Q: The target is a DUF4440 domain-containing protein.

Target sequence: MSARDESGRTIDQAEEAIQAAMRASDLAELDLLIADDLAFSGPDGAVVGKAADLEAHRTGATRFERIEETLRRTTETPEGGTTETTAVATVWNEGRWVDVSLRWVRDWRIIDGRWQVASGSVTILG

Starting minibinder sequence: SEKEKREAVERFRKLMESLARGMVQMALSGGSDLSRAEFRELVEEGLAGVVKNYAERNGLDLEDLQSQLREIIEEVLDEELQ

The predicted pose of the binder on its target:
Amino acid sequence: MSARDESGRTIDQAEEAIQAAMRASDLAELDLLIADDLAFSGPDGAVVGKAADLEAHRTGATRFERIEETLRRTTETPEGGTTETTAVATVWNEGRWVDVSLRWVRDWRIIDGRWQVASGSVTILG
Amino acid sequence: SEKEKREAVERFRKLMESLARGMVQMALSGGSDLSRAEFRELVEEGLAGVVKNYAERNGLDLEDLQSQLREIIEEVLDEELQ
Repeated sequence: MSARDESGRTIDQAEEAIQAAMRASDLAELDLLIADDLAFSGPDGAVVGKAADLEAHRTGATRFERIEETLRRTTETPEGGTTETTAVATVWNEGRWVDVSLRWVRDWRIIDGRWQVASGSVTILG
Repeated sequence: SEKEKREAVERFRKLMESLARGMVQMALSGGSDLSRAEFRELVEEGLAGVVKNYAERNGLDLEDLQSQLREIIEEVLDEELQ
């Protein structure tokens, strides 16, 4: 059976929540879903932390009009788990919306009773 | 315009190829023991909504895009399931 955080969320429900928060640029929800010590690798390999990630959402430097997930693999461990997804996303890039195919990997842990992303990456598939 | 529609179809094909390939590679890396037909179904099911939304957004014929997707899936499977 899937582990649940204090609010009753499974890791898959946490993944749904972060995708929704990203689409909405919901800073409050992103703040709850992202660990303070986040290490996230962007498509160019640069690693960003929580503050930089939230600032990108706040300013609109990172914006998603849509994220359409096409496949997910979830692996649970006693300490947390990993979600890996493929998706097409519509992203704001240099003044226009573009469609890109992406793969996200998120490493989740339960911290302070909540599922939080501690590390992860995004890869451009095309 | 007809030019815009041709460009949208070209983008569709590239997007579907990259996405289908990523899906197959992800399933393979996870240790899936699927038949070719099961891989086809997995990709078709995962992309069904994307194809429908793309057709609606770009004013394109859904059946045409679905036909093109089937071709793309077979090409991807030929390459990945050797």

A: All the structures and binding outcomes discussed here are computational predictions, and none has been measured.

Q: What does the swap R57→T do in the binder's second helix?

A: The modelled interface holds about steady. R57 forms a salt bridge with target D99 but also sits near the positive charge of target R66. The shorter threonine keeps no lasting contact, so losing an attraction and a repulsion together may even out. Elsewhere, a backbone hydrogen bond appears between binder V50 and target E68, while one between binder L15 and target S101 disappears. The starting design remains the template.

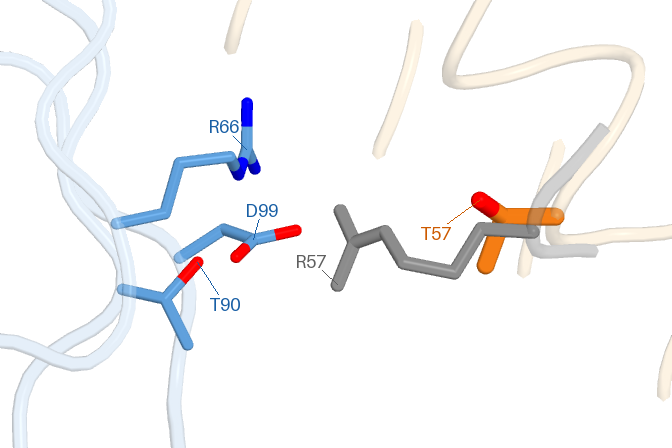
R57→T, with the old side chain in gray, the new one in orange and target R66, T90 and D99 in blue. Dashes in these pictures mark polar contacts in a single prediction; only those that persist from model to model count as bonds in the text.

Q: And G30→I, in the first helix?

A: This is predicted to destabilize the complex severely. G30 only grazes target R73, and with isoleucine the binder cannot be placed reliably. A bulky, branched residue may not fit here, or the backbone may need glycine's flexibility.

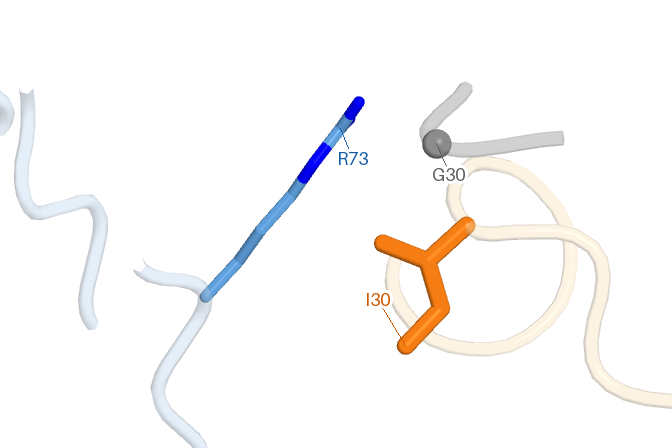
G30→I beside target R73.

Q: How does M23→L fare, in the same helix?

A: The modelled interface deteriorates sharply. M23 rests against target T70, L71 and T86, whereas the leucine variant has no dependable binding position. Both residues are hydrophobic, so shape probably matters: methionine's flexible, unbranched chain may settle where a forked one cannot.

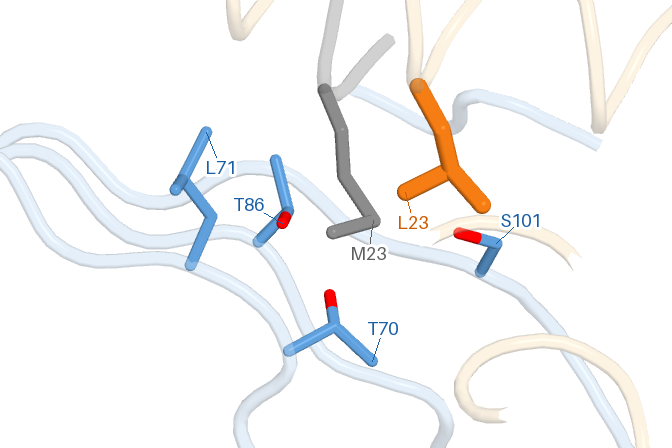
M23→L with target T70, L71, T86 and S101.

Q: What about G46→Q/V50→Y, both in the second helix?

A: The predicted stability is much the same, so neither swap is kept. Binder position 46 only brushes target T70, before and after. V50 lies against target E68 and V88; tyrosine keeps the V88 contact and hydrogen-bonds to target D99. That gain may be offset, since binder N53 loses its hydrogen bond to target E68 and binder L19 loses contact with target A87.

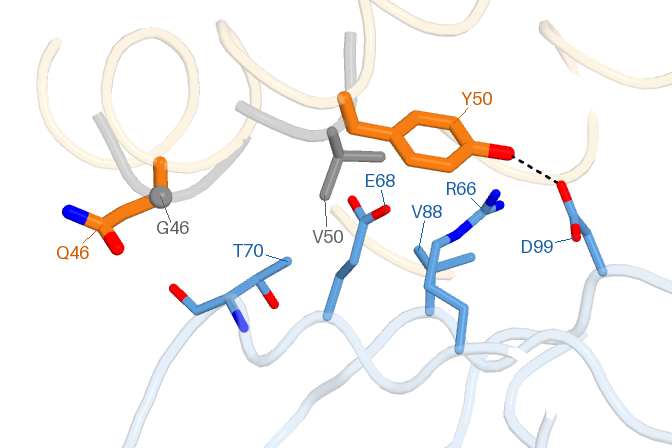
G46→Q/V50→Y among target R66, E68, T70, V88 and D99.

Q: What happens with L19→F/S29→F in the first helix?

A: The pair is predicted to destabilize the complex greatly. In the template, L19 nestles against target T70, A87 and S101, and S29 hydrogen-bonds to target R73. The variant yields no trustworthy arrangement. Phenylalanine could crowd the first site and cannot supply serine's hydroxyl at the second, but the effects cannot be separated.

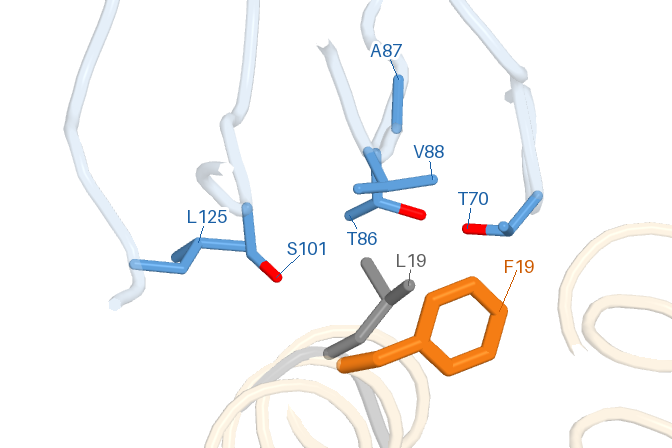
L19→F, with the variant laid onto the template's pose, near target T70, A87 and S101.

Q: And G46→L?

A: The modelled interface deteriorates badly, leaving the binder's placement uncertain. G46 has only a glancing contact with target T70. Size alone is an unlikely cause, because glutamine is tolerated here alongside V50→Y, and the contacts do not explain the difference.

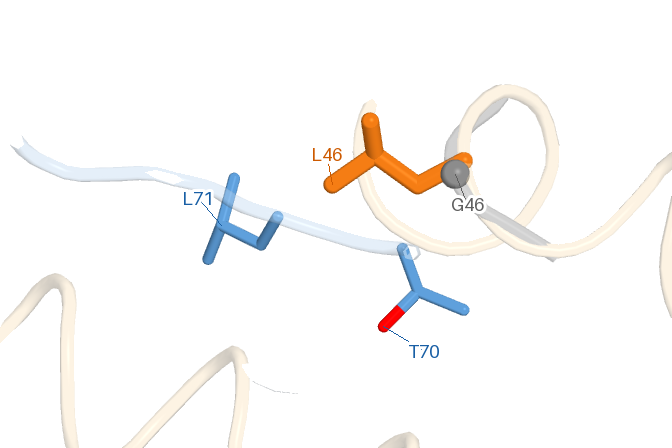
G46→L, superimposed on the template's pose, beside target T70 and L71.

Q: What does N53→S do, further along the second helix?

A: A large destabilization is predicted. N53 hydrogen-bonds to target E68, and with serine no clear binding mode emerges. Serine may be too short to keep a bond that this particular template relies on.

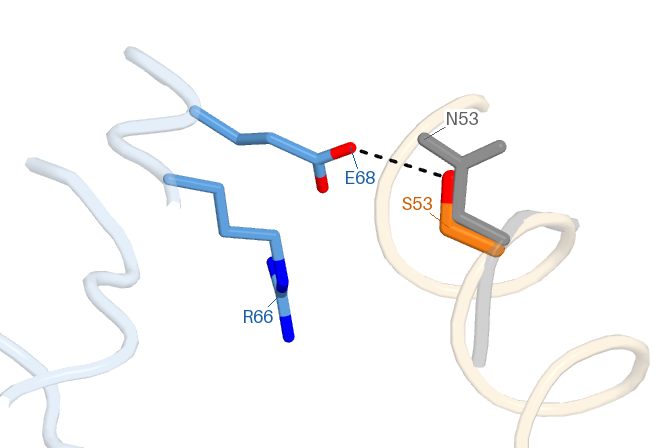
N53→S facing target R66 and E68.

Q: How about L15→I/M23→L?

A: The modelled interface deteriorates steeply, with no reliable placement. L15, in the first helix, lies across target V88, D99, V100 and S101 and has a backbone hydrogen bond to S101, while M23 covers target T70, L71 and T86. Since M23→L is already very damaging alone, this variant says little about isoleucine at position 15.

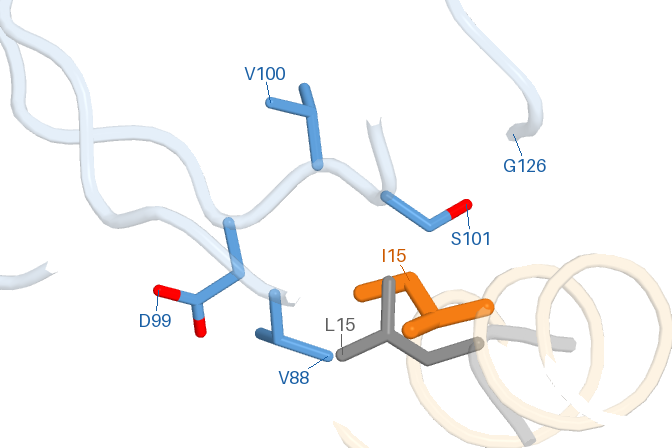
L15→I with target V88, D99, V100 and S101.

Q: And S18→N, in the first helix?

A: It is predicted to destabilize the complex strongly. S18 hydrogen-bonds to target S101 and touches target L125, but the asparagine variant's binding geometry is unresolved. Asparagine is also polar, so its extra bulk or different bonding geometry may be the difficulty.

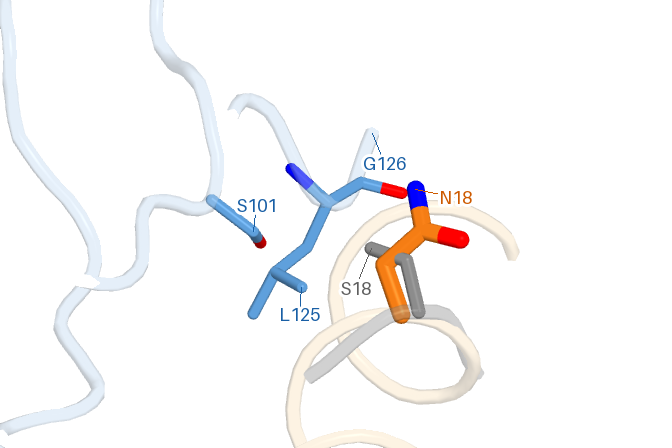
S18→N, overlaid on the template's pose, near target S101, L125 and G126.

Q: What about A27→L, also in the first helix?

A: The modelled interface improves greatly. Alanine merely skims target R73, whereas leucine reaches target L71, probably burying more of that hydrophobic side chain next to binder M23 and M26. Binder L42 gives up its own contact with L71, and binder R57 now leans against target R66. This variant becomes the template, carrying L27 forward.

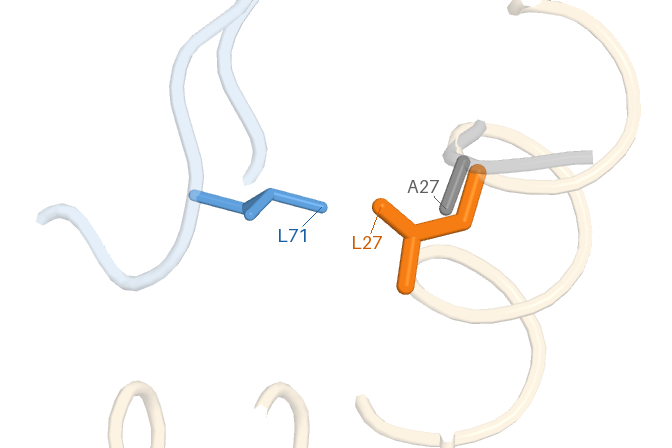
A27→L beside target L71.

Q: How does S18→Y/G30→Q fare on that template?

A: These swaps are predicted to destabilize the complex heavily. S18 contacts target S101 and L125, and G30 scarcely meets target R73; with both replaced, the binder has no credible position. Each site has now fared poorly with two larger residues, suggesting a preference for small ones, though either swap could be responsible here.

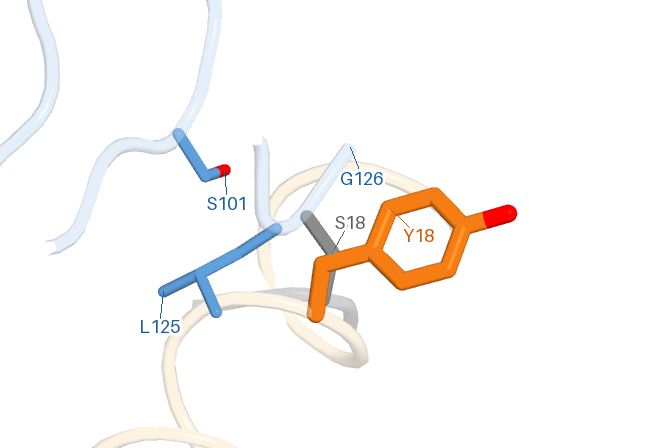
S18→Y with target S101, L125 and G126.

Q: And L15→P/L27→M?

A: The modelled interface deteriorates markedly. Methionine still lies against target L71, but proline loses L15's hold on target V88, D99 and V100 and the backbone hydrogen bond to S101. Binder S18 also lets go of target S101 and L125, and binder L19 of target T70. Proline's tendency to disrupt helices makes it the likelier cause, although it is not isolated.

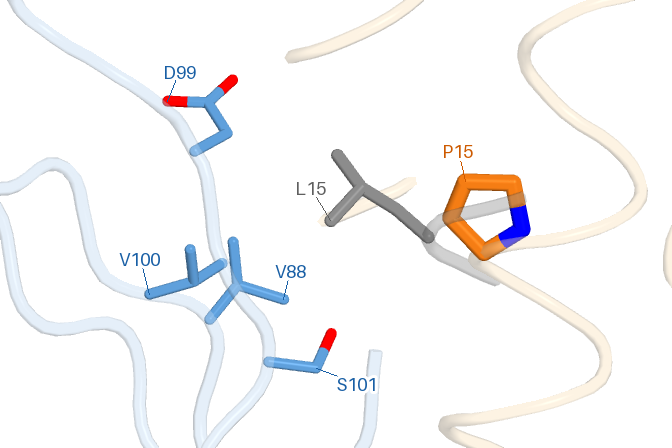
L15→P opposite target V88, D99, V100 and S101.

Q: What comes of L27→H/R57→M?

A: Severe destabilization is predicted, and no convincing arrangement is found. The swaps remove L27, which covers target L71, and R57, which touches target R66 and pairs with target D99. Because R57→T is tolerated in the starting design, the more polar histidine beside L71 is a plausible cause, but methionine may contribute.

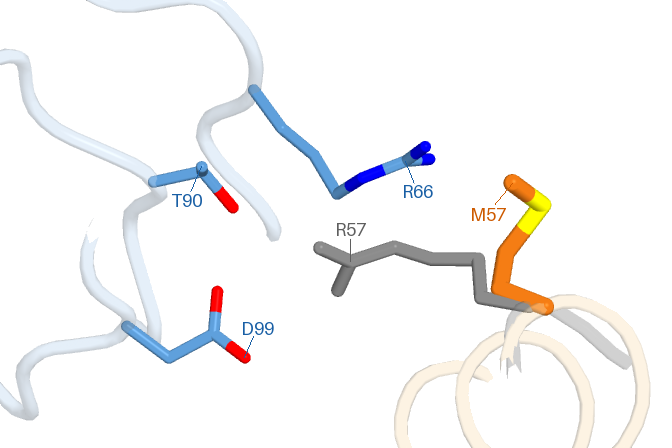
R57→M, laid onto the template's pose, near target R66, T90 and D99.

Q: What about L19→T/S29→E?

A: This pair is predicted to stabilize the complex. L19 contacts target T70, T86, A87 and S101. Threonine sits against T70 and V88 and hydrogen-bonds to S101, which may suit this partly polar patch. At position 29, a hydrogen bond to target R73 gives way to salt bridges with target R73 and R103, though near the like charge of target E84. Binder M26 gains contact with R103, while binder S18 loses target S101 and L125. Both swaps enter the template, and this variant alone cannot divide the credit.

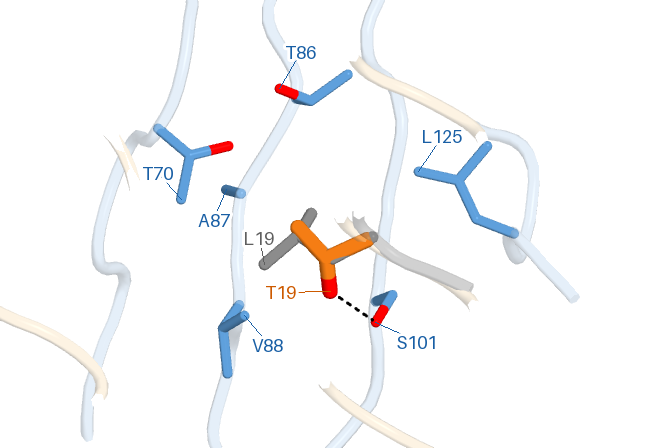
L19→T among target T70, T86, A87, V88 and S101.

Q: What if position 29 goes back, with E29→S?

A: The modelled interface is about as good as before. Serine trades the salt bridges for a hydrogen bond to target R73, and binder M26 loses target R103. This suggests that T19 supplies most of the preceding gain. Glutamate's attractions may be offset by repulsion from target E84 and the cost of shedding water. The template keeps E29.

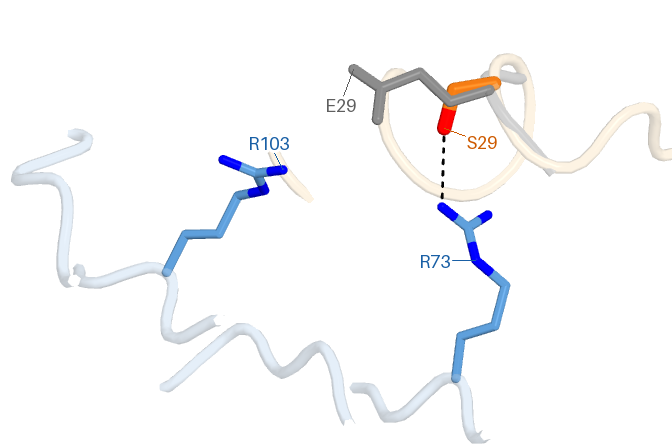
E29→S beside target R73 and R103.

Q: And T19→N?

A: Predicted stability hardly moves. Asparagine retains threonine's contacts with target T70, V88 and S101, adding hydrogen bonds to T70 and the backbone of target A87. Binder S18 regains target S101 and L125, but binder M23 loses target T86. Extra hydrogen bonds need not help, perhaps because they replace bonds to water. T19 stays.

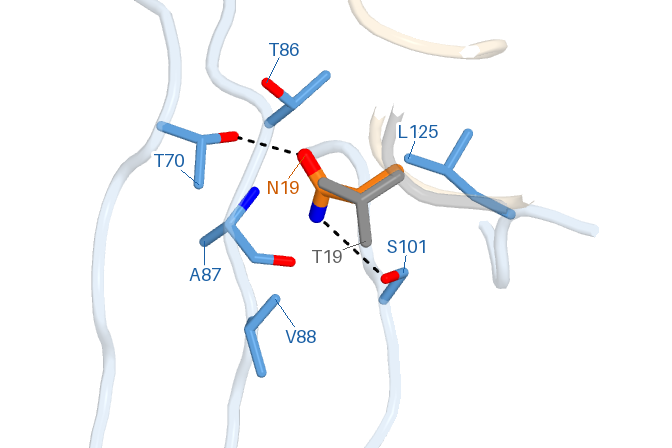
T19→N with target T70, A87, V88 and S101.

Q: What does N53→S do on the current template?

A: Here the modelled interface is essentially unaffected. N53 lies against target R66 and E68 and hydrogen-bonds to E68, while serine hardly reaches either. The same swap is very damaging in the starting design, so the changes in the first helix may make this contact dispensable. The template retains N53.

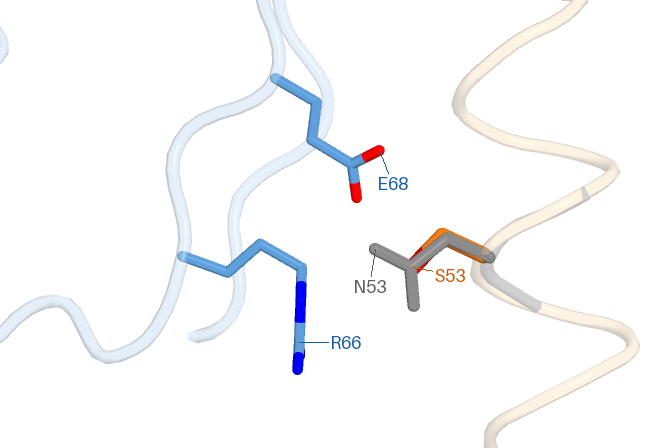
N53→S near target R66 and E68.

Q: How about G49→Q, in the second helix?

A: It is predicted neither to stabilize nor to destabilize the complex appreciably. Glycine has only a faint contact with target E68, and glutamine finds no consistent partner, probably facing solvent. The swap is not kept.

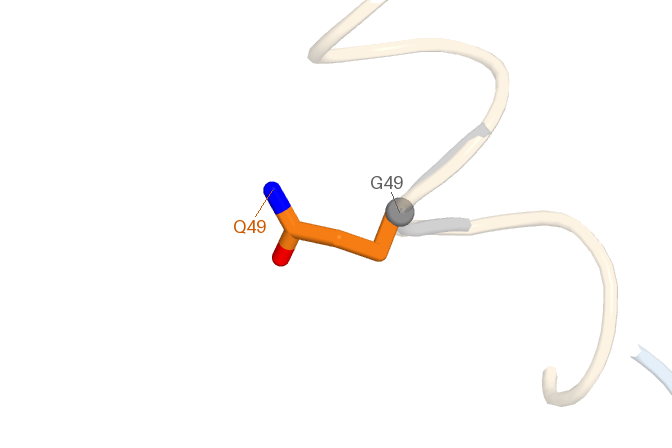
G49→Q, with no target residue close enough to be drawn.

Q: And L42→I/N53→D?

A: The modelled interface stays roughly level, and the template is unchanged. L42, in the second helix, has no persistent target contact, and isoleucine just brushes target L71. Aspartate gains a salt bridge with target R66 but replaces the hydrogen bond to target E68 with a like-charge encounter, so the effects may cancel.

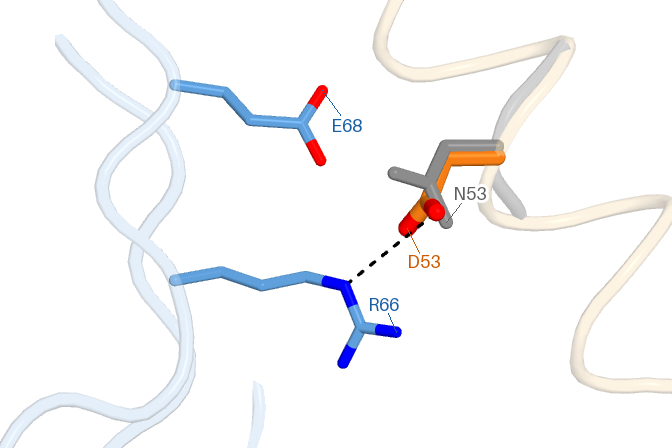
N53→D beside target R66 and E68.

Q: Which design comes out best overall?

A: The one carrying L19→T/A27→L/S29→E. Its modelled interface improves greatly over the start and is predicted with confidence.

Final sequence: SEKEKREAVERFRKLMESTARGMVQMLLEGGSDLSRAEFRELVEEGLAGVVKNYAERNGLDLEDLQSQLREIIEEVLDEELQ

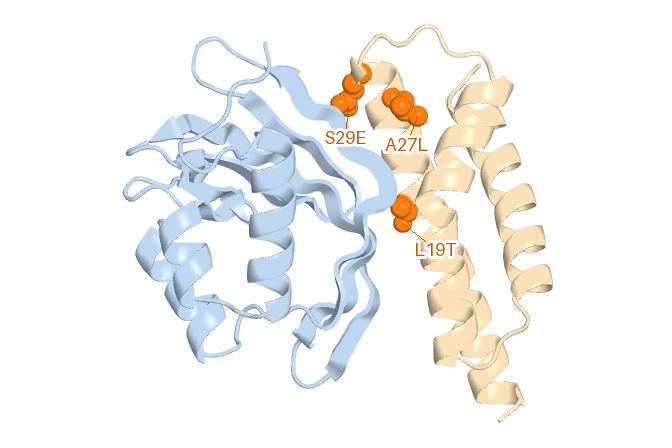
The whole final complex, with the target in pale blue, the binder in pale orange and side chains that differ from the start as orange spheres.

Q: What does this target want from a binder?

A: The predictions favor a helix that lays hydrophobic side chains across the target's strands. Binder M23, M26 and L27 gather around target L71, with leucine at 27 giving the clearest gain and methionine preferred to leucine at 23. Binder L15 covers target V88, D99 and V100. Between these patches, position 19 favors a compact polar residue, threonine or asparagine, that can hydrogen-bond to target S101. Position 29 accepts serine or glutamate opposite target R73.

In the second helix, binder L47 and V50 add packing against target T70, E68 and V88. Binder positions 53 and 57 face the mixed charges of target R66, E68 and D99, where a salt bridge can bring a repulsion with it. Asparagine is the safer choice at 53, since tolerance of serine depends on the template.

The predictions argue against enlarging binder S18 or G30, and against leucine at 46. From paired swaps only, they also caution against proline at 15, histidine at 27 and phenylalanines at 19 and 29.